The target is bacteriohemerythrin from Prolixibacteraceae: MKDLNWKNQYSVGVFEIDAEHRIFLKTIKKIYHAFESEMDDEIIRLLLEELYKYADFHFTSEENVMLMNDYPDYKSHKKQHDELIQTLANTINFLDVKKINKEQLINFLVHWFKEHTASIDLKLGTYLKESKASHLLENY

The starting design is an 86-residue minibinder: ESLEEIIERLLRNMGFSEDSFQFQWLRFFVENPDEEDAEEIRREIIRILEESAEEGLTPSEAFSKILKMLEAMHPRRLRRRRRRAQ

Structure prediction before any mutation:
């Protein structure tokens, strides 16, 4: 999987979420290019830590949006966030960069990104758009 | 049959989908652990999967137990960066 460019099909229709997803994908691209450029193991580890920190920020941001909008599936959505962040943490904690299968790591990260965007965040995006439409119909 | 192959067989028997995030991450993880702890980690994953199957646990429940075991084994404690819902 070498095409890490943003595609319109990744959009969930909410500007702030789409912007954060673009940065997320770009961070994965940085890790891919670091492997392709044979950068030092320490740099690759630092980029993985960067990805972890950005994911943590992004999930916090989405969870706040869910709470501010009374999203019914908040609890189950947060559980999936917690699971994804835990797998990334364990990857970083047990990673031996010298021995890791780099293609498998990138494929895992891309799969992780697509799982996050294609089903659970699309449902949130749809809810937020419907909530705005309901608010606009409030006029009497 | 290697320990990795045993793990994949147990995952299938418990109903993990091979396309699922959990299956793909575990396959990646067990093939690439730190050599110092690699065999211990694989045996602990096998133990958890076997116990979970005997208890009738779902794939999600078994996966959660595996993640907790790994966090307990590693000296760095990064799991708390995303706070609990309270």
């Amino acid at each position: 999987m070498k095409d890490l460019n943003w595609k319109n099909q990744y959009s969930v229709g909410v500007f702030e979420i789409d912007a954060e997803h673009r940065i997320f994908l770009k961070t994965i691209k940085k890790i891919y290019h670091a492997f392709e450029s044979e950068m030092d193991d320490e740099i690759i580890r630092l980029l993985l830590e960067e990805l972890y920190k950005y994911a943590d920020f992004h999930f916090t941001s989405e969870e706040n949006v869910m709470l501010m909008n009374d999203y019914p599936d908040y609890k189950s959505h947060k559980k999936q966030h917690d699971e994804l962040i835990q797998t990334l943490a364990n990857t970083i904690n047990f990673l031996d960069v010298k021995k890791i299968n780099k293609e498998q790591l990138i494929n895992f990260l891309v799969h992780w990104f697509k799982e996050h965007t294609a089903s659970i965040d699309l449902k949130l995006g749809t809810y937020l758009k419907e909530s705005k439409a309901s608010h606009l119909l409030e006029n009497y | 049959e290697s320990l990795e192959e045993i793990i994949e067989r147990l995952l299938r028997n418990m109903g993990f989908s091979e396309d699922s995030f959990q299956f793909q991450w575990l396959r990646f993880f067990v093939e690439n652990p730190d050599e110092e702890d690699a065999e211990e980690i694989r045996r602990e994953i096998i133990r958890i999967l076997e116990e979970s199957a005997e208890e009738g646990l779902t794939p999600s429940e078994a996966f959660s137990k595996i993640l907790k075991m790994l966090e307990a084994m590693h000296p760095r404690r990064l799991r708390r960066r995303r706070r609990r819902a309270q």

The site is mostly helical. Nonpolar target residues, including Leu84, Phe94, Ile100, Leu105, Phe108 and Trp112, lie among polar ones such as Glu83, Thr87, Asn90 and Gln104. The binder meets them mainly with helices 2 and 4.

All structures and effects here are computed, and each verdict rests on a structure prediction model's score for the interface, with no assay behind it. Each mutant is compared with the template, the best design so far. Changed residues belong to the binder and their contact partners to the target.

Problem 1. Phe21 in helix 2 lies against target Leu84, Thr87, Phe108, His111 and Trp112, Ile41 meets Phe94, and Ala85 has no stable partner. What follows from arginine in place of Phe21, leucine in place of Ile41 and glycine in place of Ala85?

Solution. The combination is predicted to be strongly deleterious, and the binder cannot be placed reliably. A charge in a largely aromatic patch is the likeliest cause, though it is not tested alone.

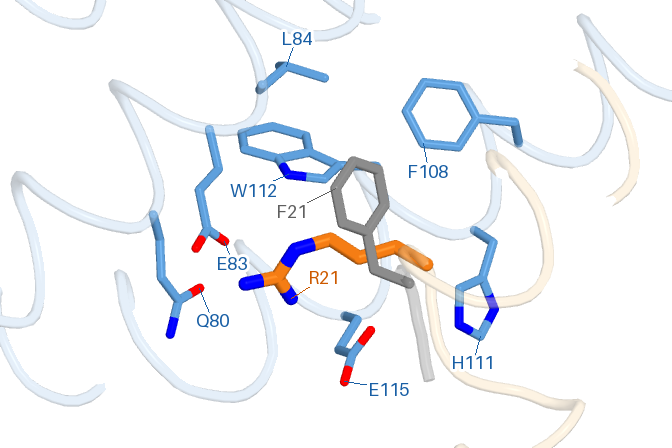
Arginine (orange) in place of Phe21 (gray), with target residues including Leu84, Phe108 and Trp112 (blue). In every panel, a dashed line is a polar contact in that particular model; a bond that most other predictions lack is treated as absent in the text.

Problem 2. Gln24 in helix 2 rests on target His111, and His74 in helix 4 on Asn93 and Phe94. How does a mutant fare with isoleucine in place of Gln24 and tyrosine in place of His74?

Solution. It is superior by the score and becomes the template. Ile24 still meets His111, while Tyr74 keeps both neighbours and hydrogen-bonds to Asn93, perhaps through its longer reach. Binder Trp25 also gains a bond to the Thr87 backbone. Either change could be responsible.

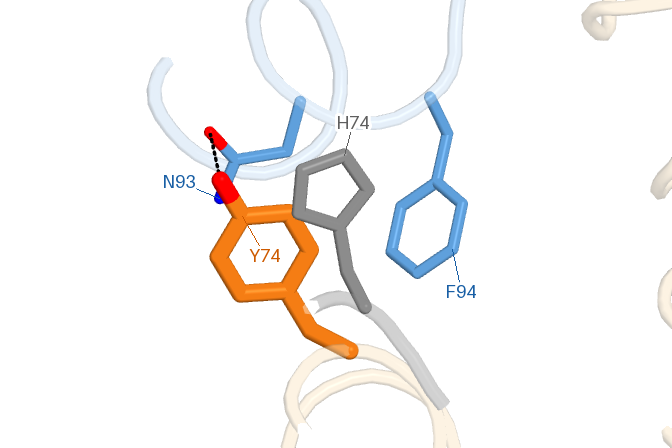
Tyrosine in place of His74, beside target Asn93 and Phe94.

Problem 3. Gln22 hydrogen-bonds to target Glu83, and Phe28, further along helix 2, sits among Thr91, Leu95, Ile100, Gln104, Leu105 and Phe108. What about histidine in place of Gln22 and leucine in place of Phe28?

Solution. This mutant is far inferior by the score. His22 only grazes Glu83, and Leu28 no longer reaches Thr91. Leucine may underfill a pocket suited to a ring, although the lost hydrogen bond could contribute.

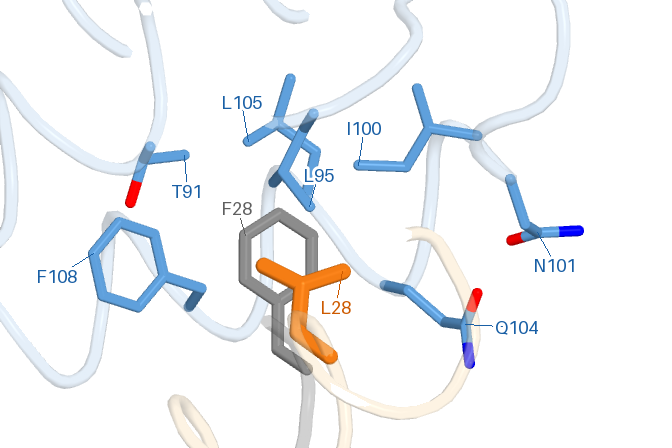
Leucine in place of Phe28, with target Thr91, Ile100 and Phe108.

Problem 4. Ile24 contacts target His111, and the loop residue Pro33 brushes Phe94 and Leu95. What is the effect of glutamine in place of Ile24 and leucine in place of Pro33?

Solution. The pair is predicted to be beneficial and is carried forward. Gln24 adds a hydrogen bond to His111, Leu33 settles against Phe94, and binder Phe29 gains Thr91. Both polar pairing and added nonpolar burial may help.

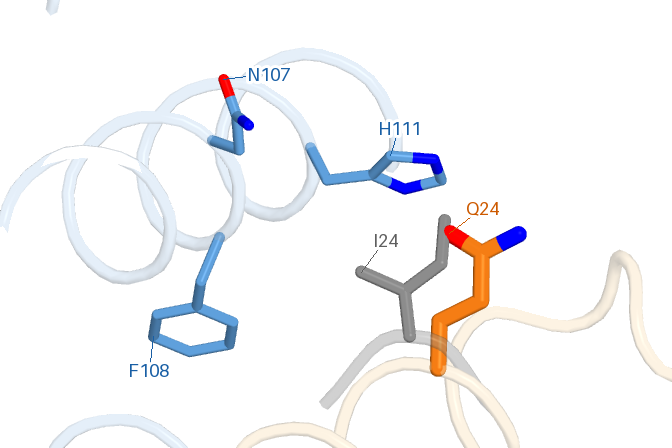
Glutamine in place of Ile24, near target Asn107, Phe108 and His111.

Problem 5. Phe28 occupies its pocket, and Phe29 covers target Asn90, Thr91, Phe94 and Leu95. What happens with glutamate in place of Phe28 and isoleucine in place of Phe29?

Solution. A strongly deleterious effect is predicted, with no dependable docking. Two rings are lost, and burying a carboxylate among nonpolar side chains is probably costly.

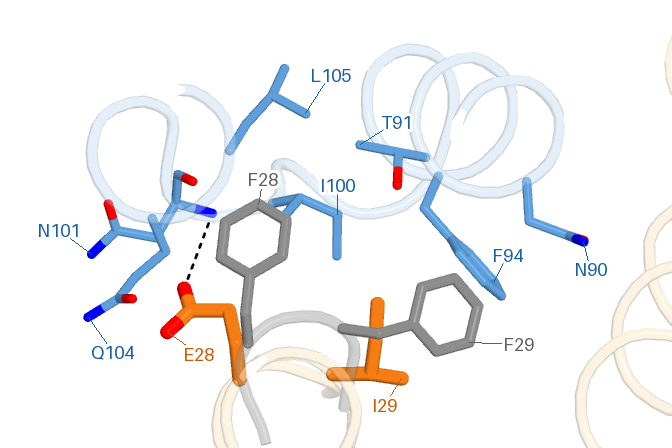
Glutamate in place of Phe28 and isoleucine in place of Phe29, with target Phe94, Ile100 and Leu105.

Problem 6. On helix 4, Leu67 touches target Glu83 and Gln86, and Leu70 touches Asn90 and Phe94. How does phenylalanine in place of each compare?

Solution. By the score it is inferior. Both rings keep those partners and Phe67 adds Thr87, but binder Phe29 loses Leu95 and binder Asp34 loses Asp96. Extra bulk here may loosen the fit elsewhere.

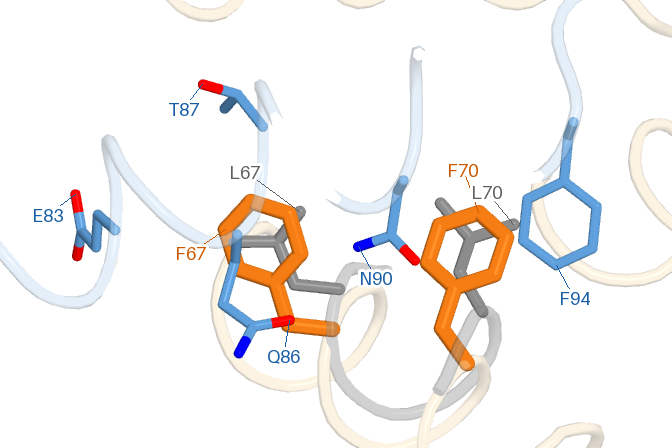
Phenylalanine in place of Leu67 and Leu70, facing target Gln86, Asn90 and Phe94.

Problem 7. Gln22 bonds to target Glu83. Trp25 in helix 2 lies on Thr87, Asn90 and Phe108, hydrogen-bonding to Thr91 and the Thr87 backbone. What comes of asparagine in place of Gln22 and phenylalanine in place of Trp25?

Solution. The changes are predicted to be neutral, so the template stays. Those hydrogen bonds disappear, but Phe25 still covers Thr87 and Phe108. New bonds from binder Ser64 to target Lys79 and Glu83 may compensate.

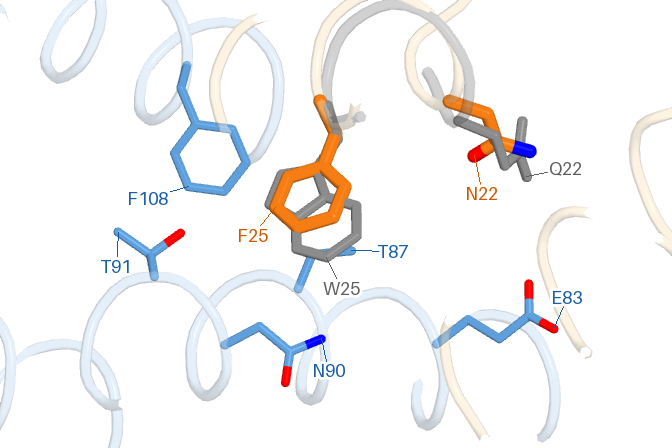
Phenylalanine in place of Trp25 and asparagine in place of Gln22, with target Glu83, Thr87 and Phe108.

Problem 8. Phe21 now contacts target Leu84, Thr87, Phe108, Trp112 and Glu115, while Glu31 skims Gln104. What about methionine in place of Phe21 and aspartate in place of Glu31?

Solution. The score hardly moves, and neither is kept. Met21 retains Phe108 and Trp112, and Asp31 remains marginal. Nonpolar contact with those two rings may be enough at position 21.

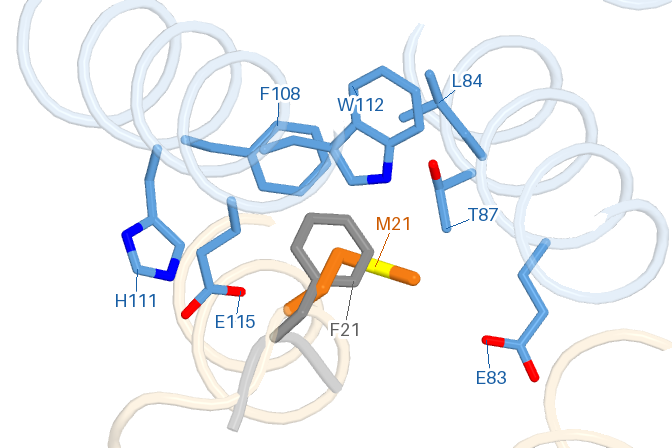
Methionine in place of Phe21, near target Leu84, Phe108 and Trp112.

Problem 9. Trp25 bonds to target Thr87 and Thr91, Glu31 skims Gln104, and Tyr74 bonds to Asn93. What follows from tyrosine in place of Trp25, glycine in place of Glu31 and histidine in place of Tyr74?

Solution. The prediction is neutral, leaving the template unchanged. Tyr25 covers Thr87 and Phe108 and bonds to Asn90, Gly31 has no partner, and His74 keeps its packing without the bond. Position 25 seems to accept various aromatic rings.

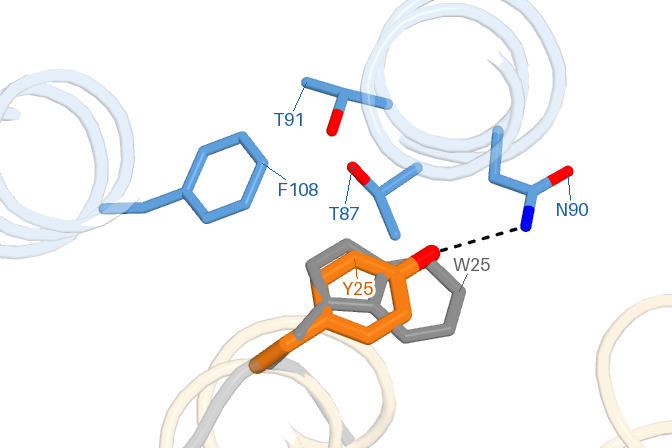
Tyrosine in place of Trp25, with target Thr87, Asn90 and Phe108.

Problem 10. Phe28 fills its pocket, Leu67 meets target Glu83 and Gln86, and Arg77 in helix 4 touches Phe94 and bonds to the Asn93 backbone. What results from serine in place of Phe28, threonine in place of Leu67 and tryptophan in place of Arg77?

Solution. The mutant is far inferior by the score, and the binder shifts. Ser28 loses the pocket, Thr67 bonds to Gln86 and, through its backbone, Asn90, and Trp77 scarcely reaches Asn93. The emptied pocket is probably the main cost.

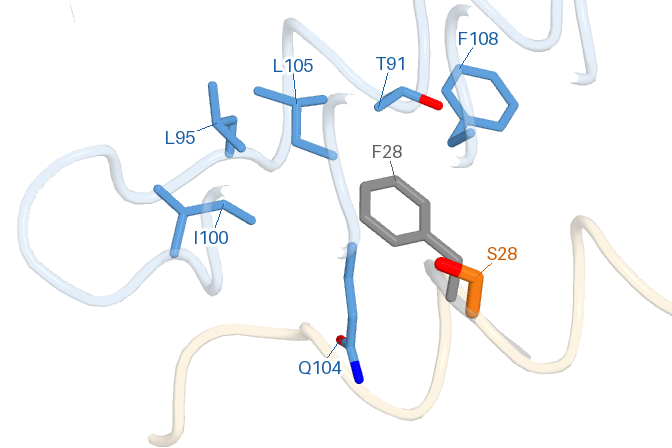
Serine in place of Phe28, with target Leu95, Ile100 and Leu105.

Problem 11. Gln24 bonds to target His111, Trp25 to Thr87 and Thr91, and Arg77 to Asn93. What results from isoleucine in place of both Gln24 and Arg77, with phenylalanine in place of Trp25?

Solution. Together they are predicted to be beneficial and form the new template. Ile24 rests on His111, Phe25 on Thr87 and Phe108, and Ile77 grazes Phe94. Binder Leu33 gains Leu95, and binder Ser64 bonds to Lys79 and Glu83 as binder Gln22 releases Glu83. Phe25 and the Ser64 bonds also appear in a neutral mutant, so the contacts do not clearly explain the gain.

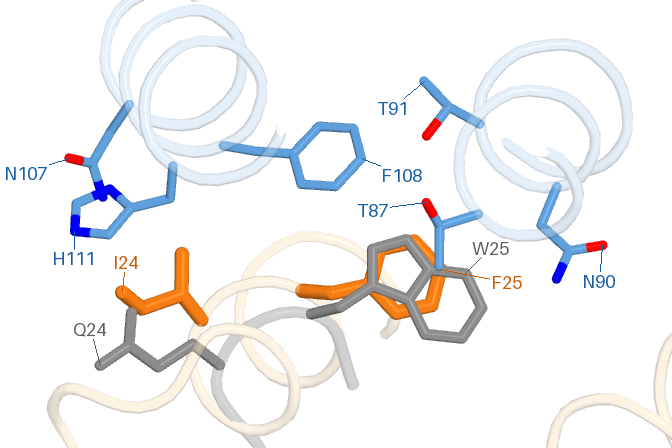
Phenylalanine in place of Trp25 and isoleucine in place of Gln24, near target Thr87, Phe108 and His111.

Problem 12. Ile41 in helix 3 touches target Phe94, as does Leu70, which also meets Asn90. How do methionine in place of Ile41 and valine in place of Leu70 fare?

Solution. They are predicted to be deleterious. Both keep their partners, and binder Tyr74 regains its Asn93 bond. Target Phe94 gains binder Ile77 but loses Leu33, suggesting a less suitable fit around that ring.

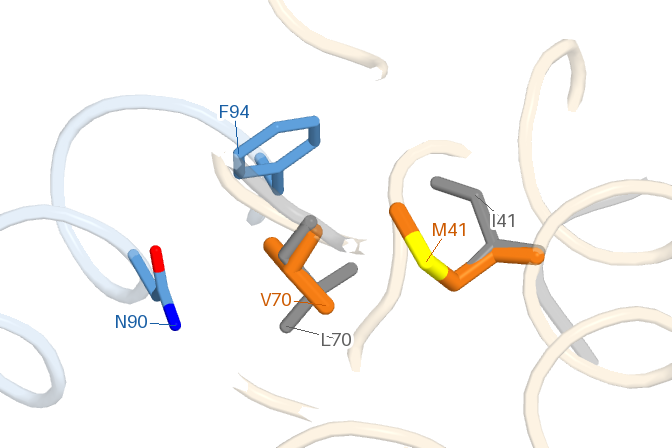
Valine in place of Leu70 and methionine in place of Ile41, with target Asn90 and Phe94.

Problem 13. On helix 4, Ser64 bonds to target Lys79 and Glu83, and Arg81 to the Asn93 backbone. What about isoleucine in place of Ser64 and alanine in place of Arg81?

Solution. The score rates this mutant inferior. Ile64 merely leans on Glu83 and Ala81 has no lasting contact, so the lost hydrogen bonds are a plausible cause.

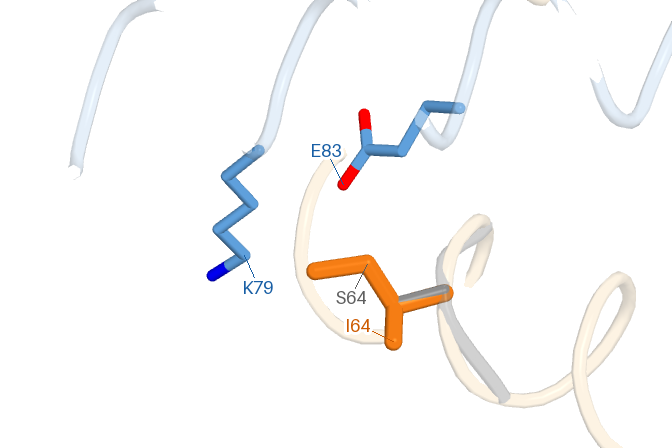
Isoleucine in place of Ser64, beside target Lys79 and Glu83.

Problem 14. Phe63 in helix 4 rests on target Thr87, and Arg81 bonds to Asn93. What happens with lysine in place of Phe63 and tryptophan in place of Arg81?

Solution. The pair is predicted to be strongly deleterious. Lys63 forms a salt bridge with Glu83, and Trp81 reaches target Glu49, Tyr52, Ile92 and Asn93. However, binder Asn32 and Leu33 lose Leu95, and binder Ser64 loses Lys79. The new contacts apparently cannot replace the old.

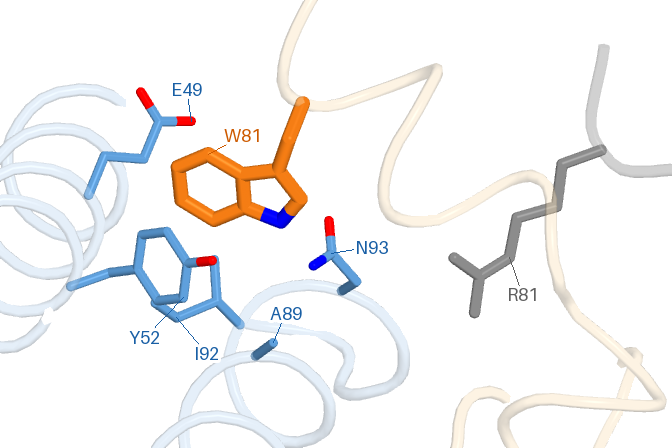
Tryptophan in place of Arg81, near target Glu49, Tyr52 and Asn93, with the old binder overlaid on the new pose.

Problem 15. Leu67 meets target Glu83 and Gln86, and Leu70 meets Asn90 and Phe94. What follows from lysine in place of Leu67 and tyrosine in place of Leu70?

Solution. The result is far inferior by the score, with no trustworthy placement from which to read contacts. Charge at 67 or bulk at 70 may unseat helix 4.

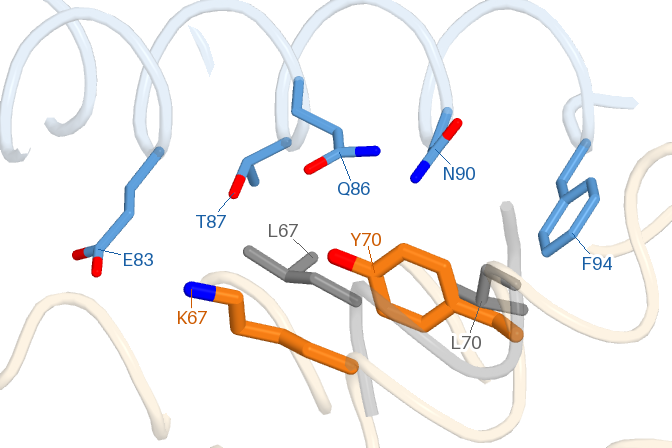
Tyrosine in place of Leu70 and lysine in place of Leu67, with target Glu83, Asn90 and Phe94.

Problem 16. Phe25 covers target Thr87 and Phe108, beside the pocket holding Phe28. What comes of glutamate in place of Phe25 and tyrosine in place of Phe28?

Solution. The prediction is strongly deleterious, and the binder's position is uncertain. Both changes would probably bury polar groups without adequate partners, but their effects cannot be separated.

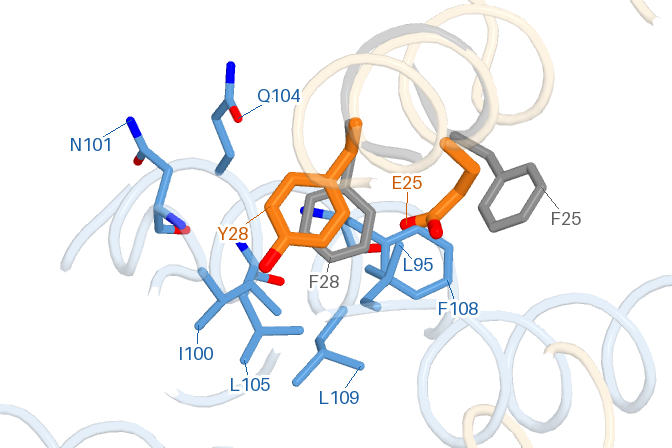
Tyrosine in place of Phe28 and glutamate in place of Phe25, overlaid on the template's pose near target Leu95, Leu105 and Phe108.

Problem 17. Glu31 now hydrogen-bonds to target Gln104, and Arg81 to the Asn93 backbone. How do glutamine in place of Glu31 and tyrosine in place of Arg81 compare?

Solution. They are inferior by the score. Gln31 preserves its bond, whereas Tyr81 leaves Asn93 for target Arg45, and binder Leu33 loses Phe94. This points tentatively to position 81.

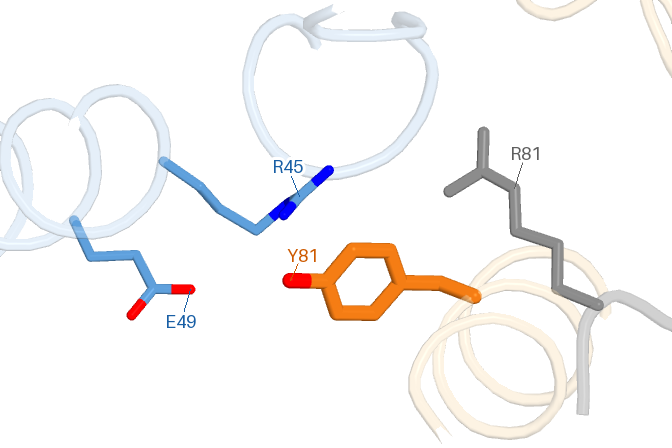
Tyrosine in place of Arg81, near target Arg45 and Glu49, with the old binder overlaid on the new pose.

Problem 18. Phe28 sits in its pocket, and Leu67 against target Glu83 and Gln86. What about proline in place of Phe28 and alanine in place of Leu67?

Solution. A large deleterious effect is predicted, and no reliable complex emerges. Both changes remove nonpolar surface, and proline may also distort helix 2.

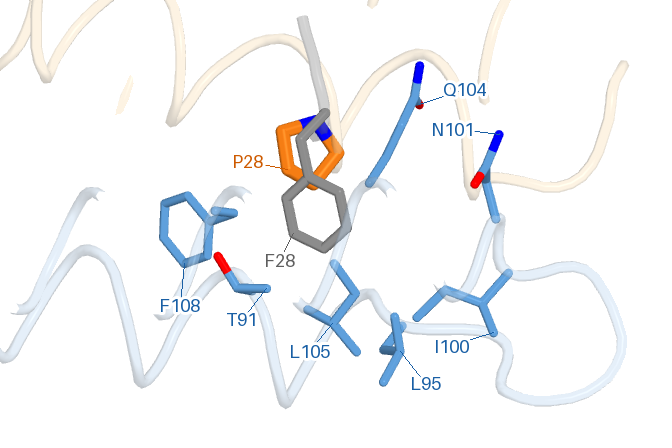
Proline in place of Phe28, with target Leu95, Ile100 and Phe108.

Problem 19. On helix 4, Glu71 just brushes target Gln86, and Arg82 has no stable partner. What is the effect of glycine in place of Glu71 and alanine in place of Arg82?

Solution. It is predicted to be neutral, and the template stands. Neither new residue holds a target contact, consistent with both positions being peripheral.

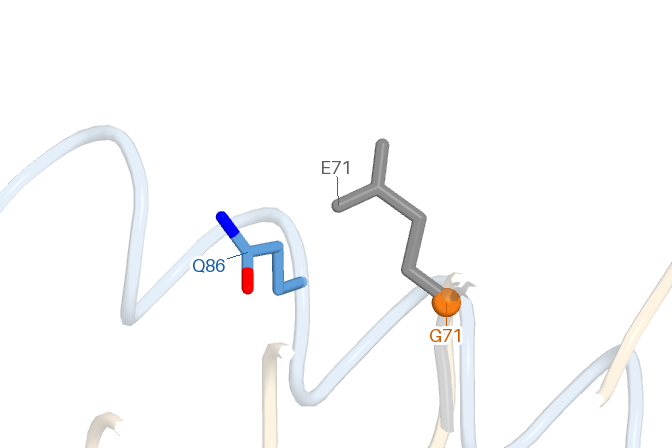
Glycine in place of Glu71, near target Gln86.

The best design is the mutant from Problem 11: ESLEEIIERLLRNMGFSEDSFQFIFLRFFVENLDEEDAEEIRREIIRILEESAEEGLTPSEAFSKILKMLEAMYPRILRRRRRRAQ

Far superior to the start by the score, it has a confidently predicted interface and carries the new residues Ile24, Phe25, Leu33, Tyr74 and Ile77.

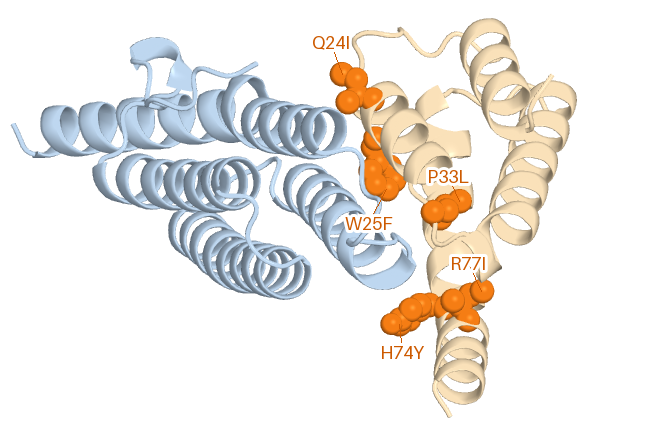
The final complex, with the target pale blue, the binder pale orange and side chains that differ from the start as orange spheres.

The predictions favor a nonpolar, largely aromatic face on helix 2. Phe28 appears central, in the pocket lined by target Leu95, Ile100, Leu105 and Phe108. Every mutant replacing it falls far behind, though each carries other changes too. Position 21 accepts phenylalanine or methionine, position 25 phenylalanine, tryptophan or tyrosine, and position 24 glutamine or isoleucine.

Around target Phe94, they favor binder Phe29, Leu33, Ile41, Leu70 and Tyr74. Along helix 4, they favor keeping Phe63 and Leu67 for packing, and Ser64 and Arg81 for hydrogen bonds. Judging from combined changes, the things to avoid are charge at binder positions 21, 25, 28, 63 and 67, larger or smaller replacements for Leu67 and Leu70, and aromatic residues at 81 that reach beyond the site.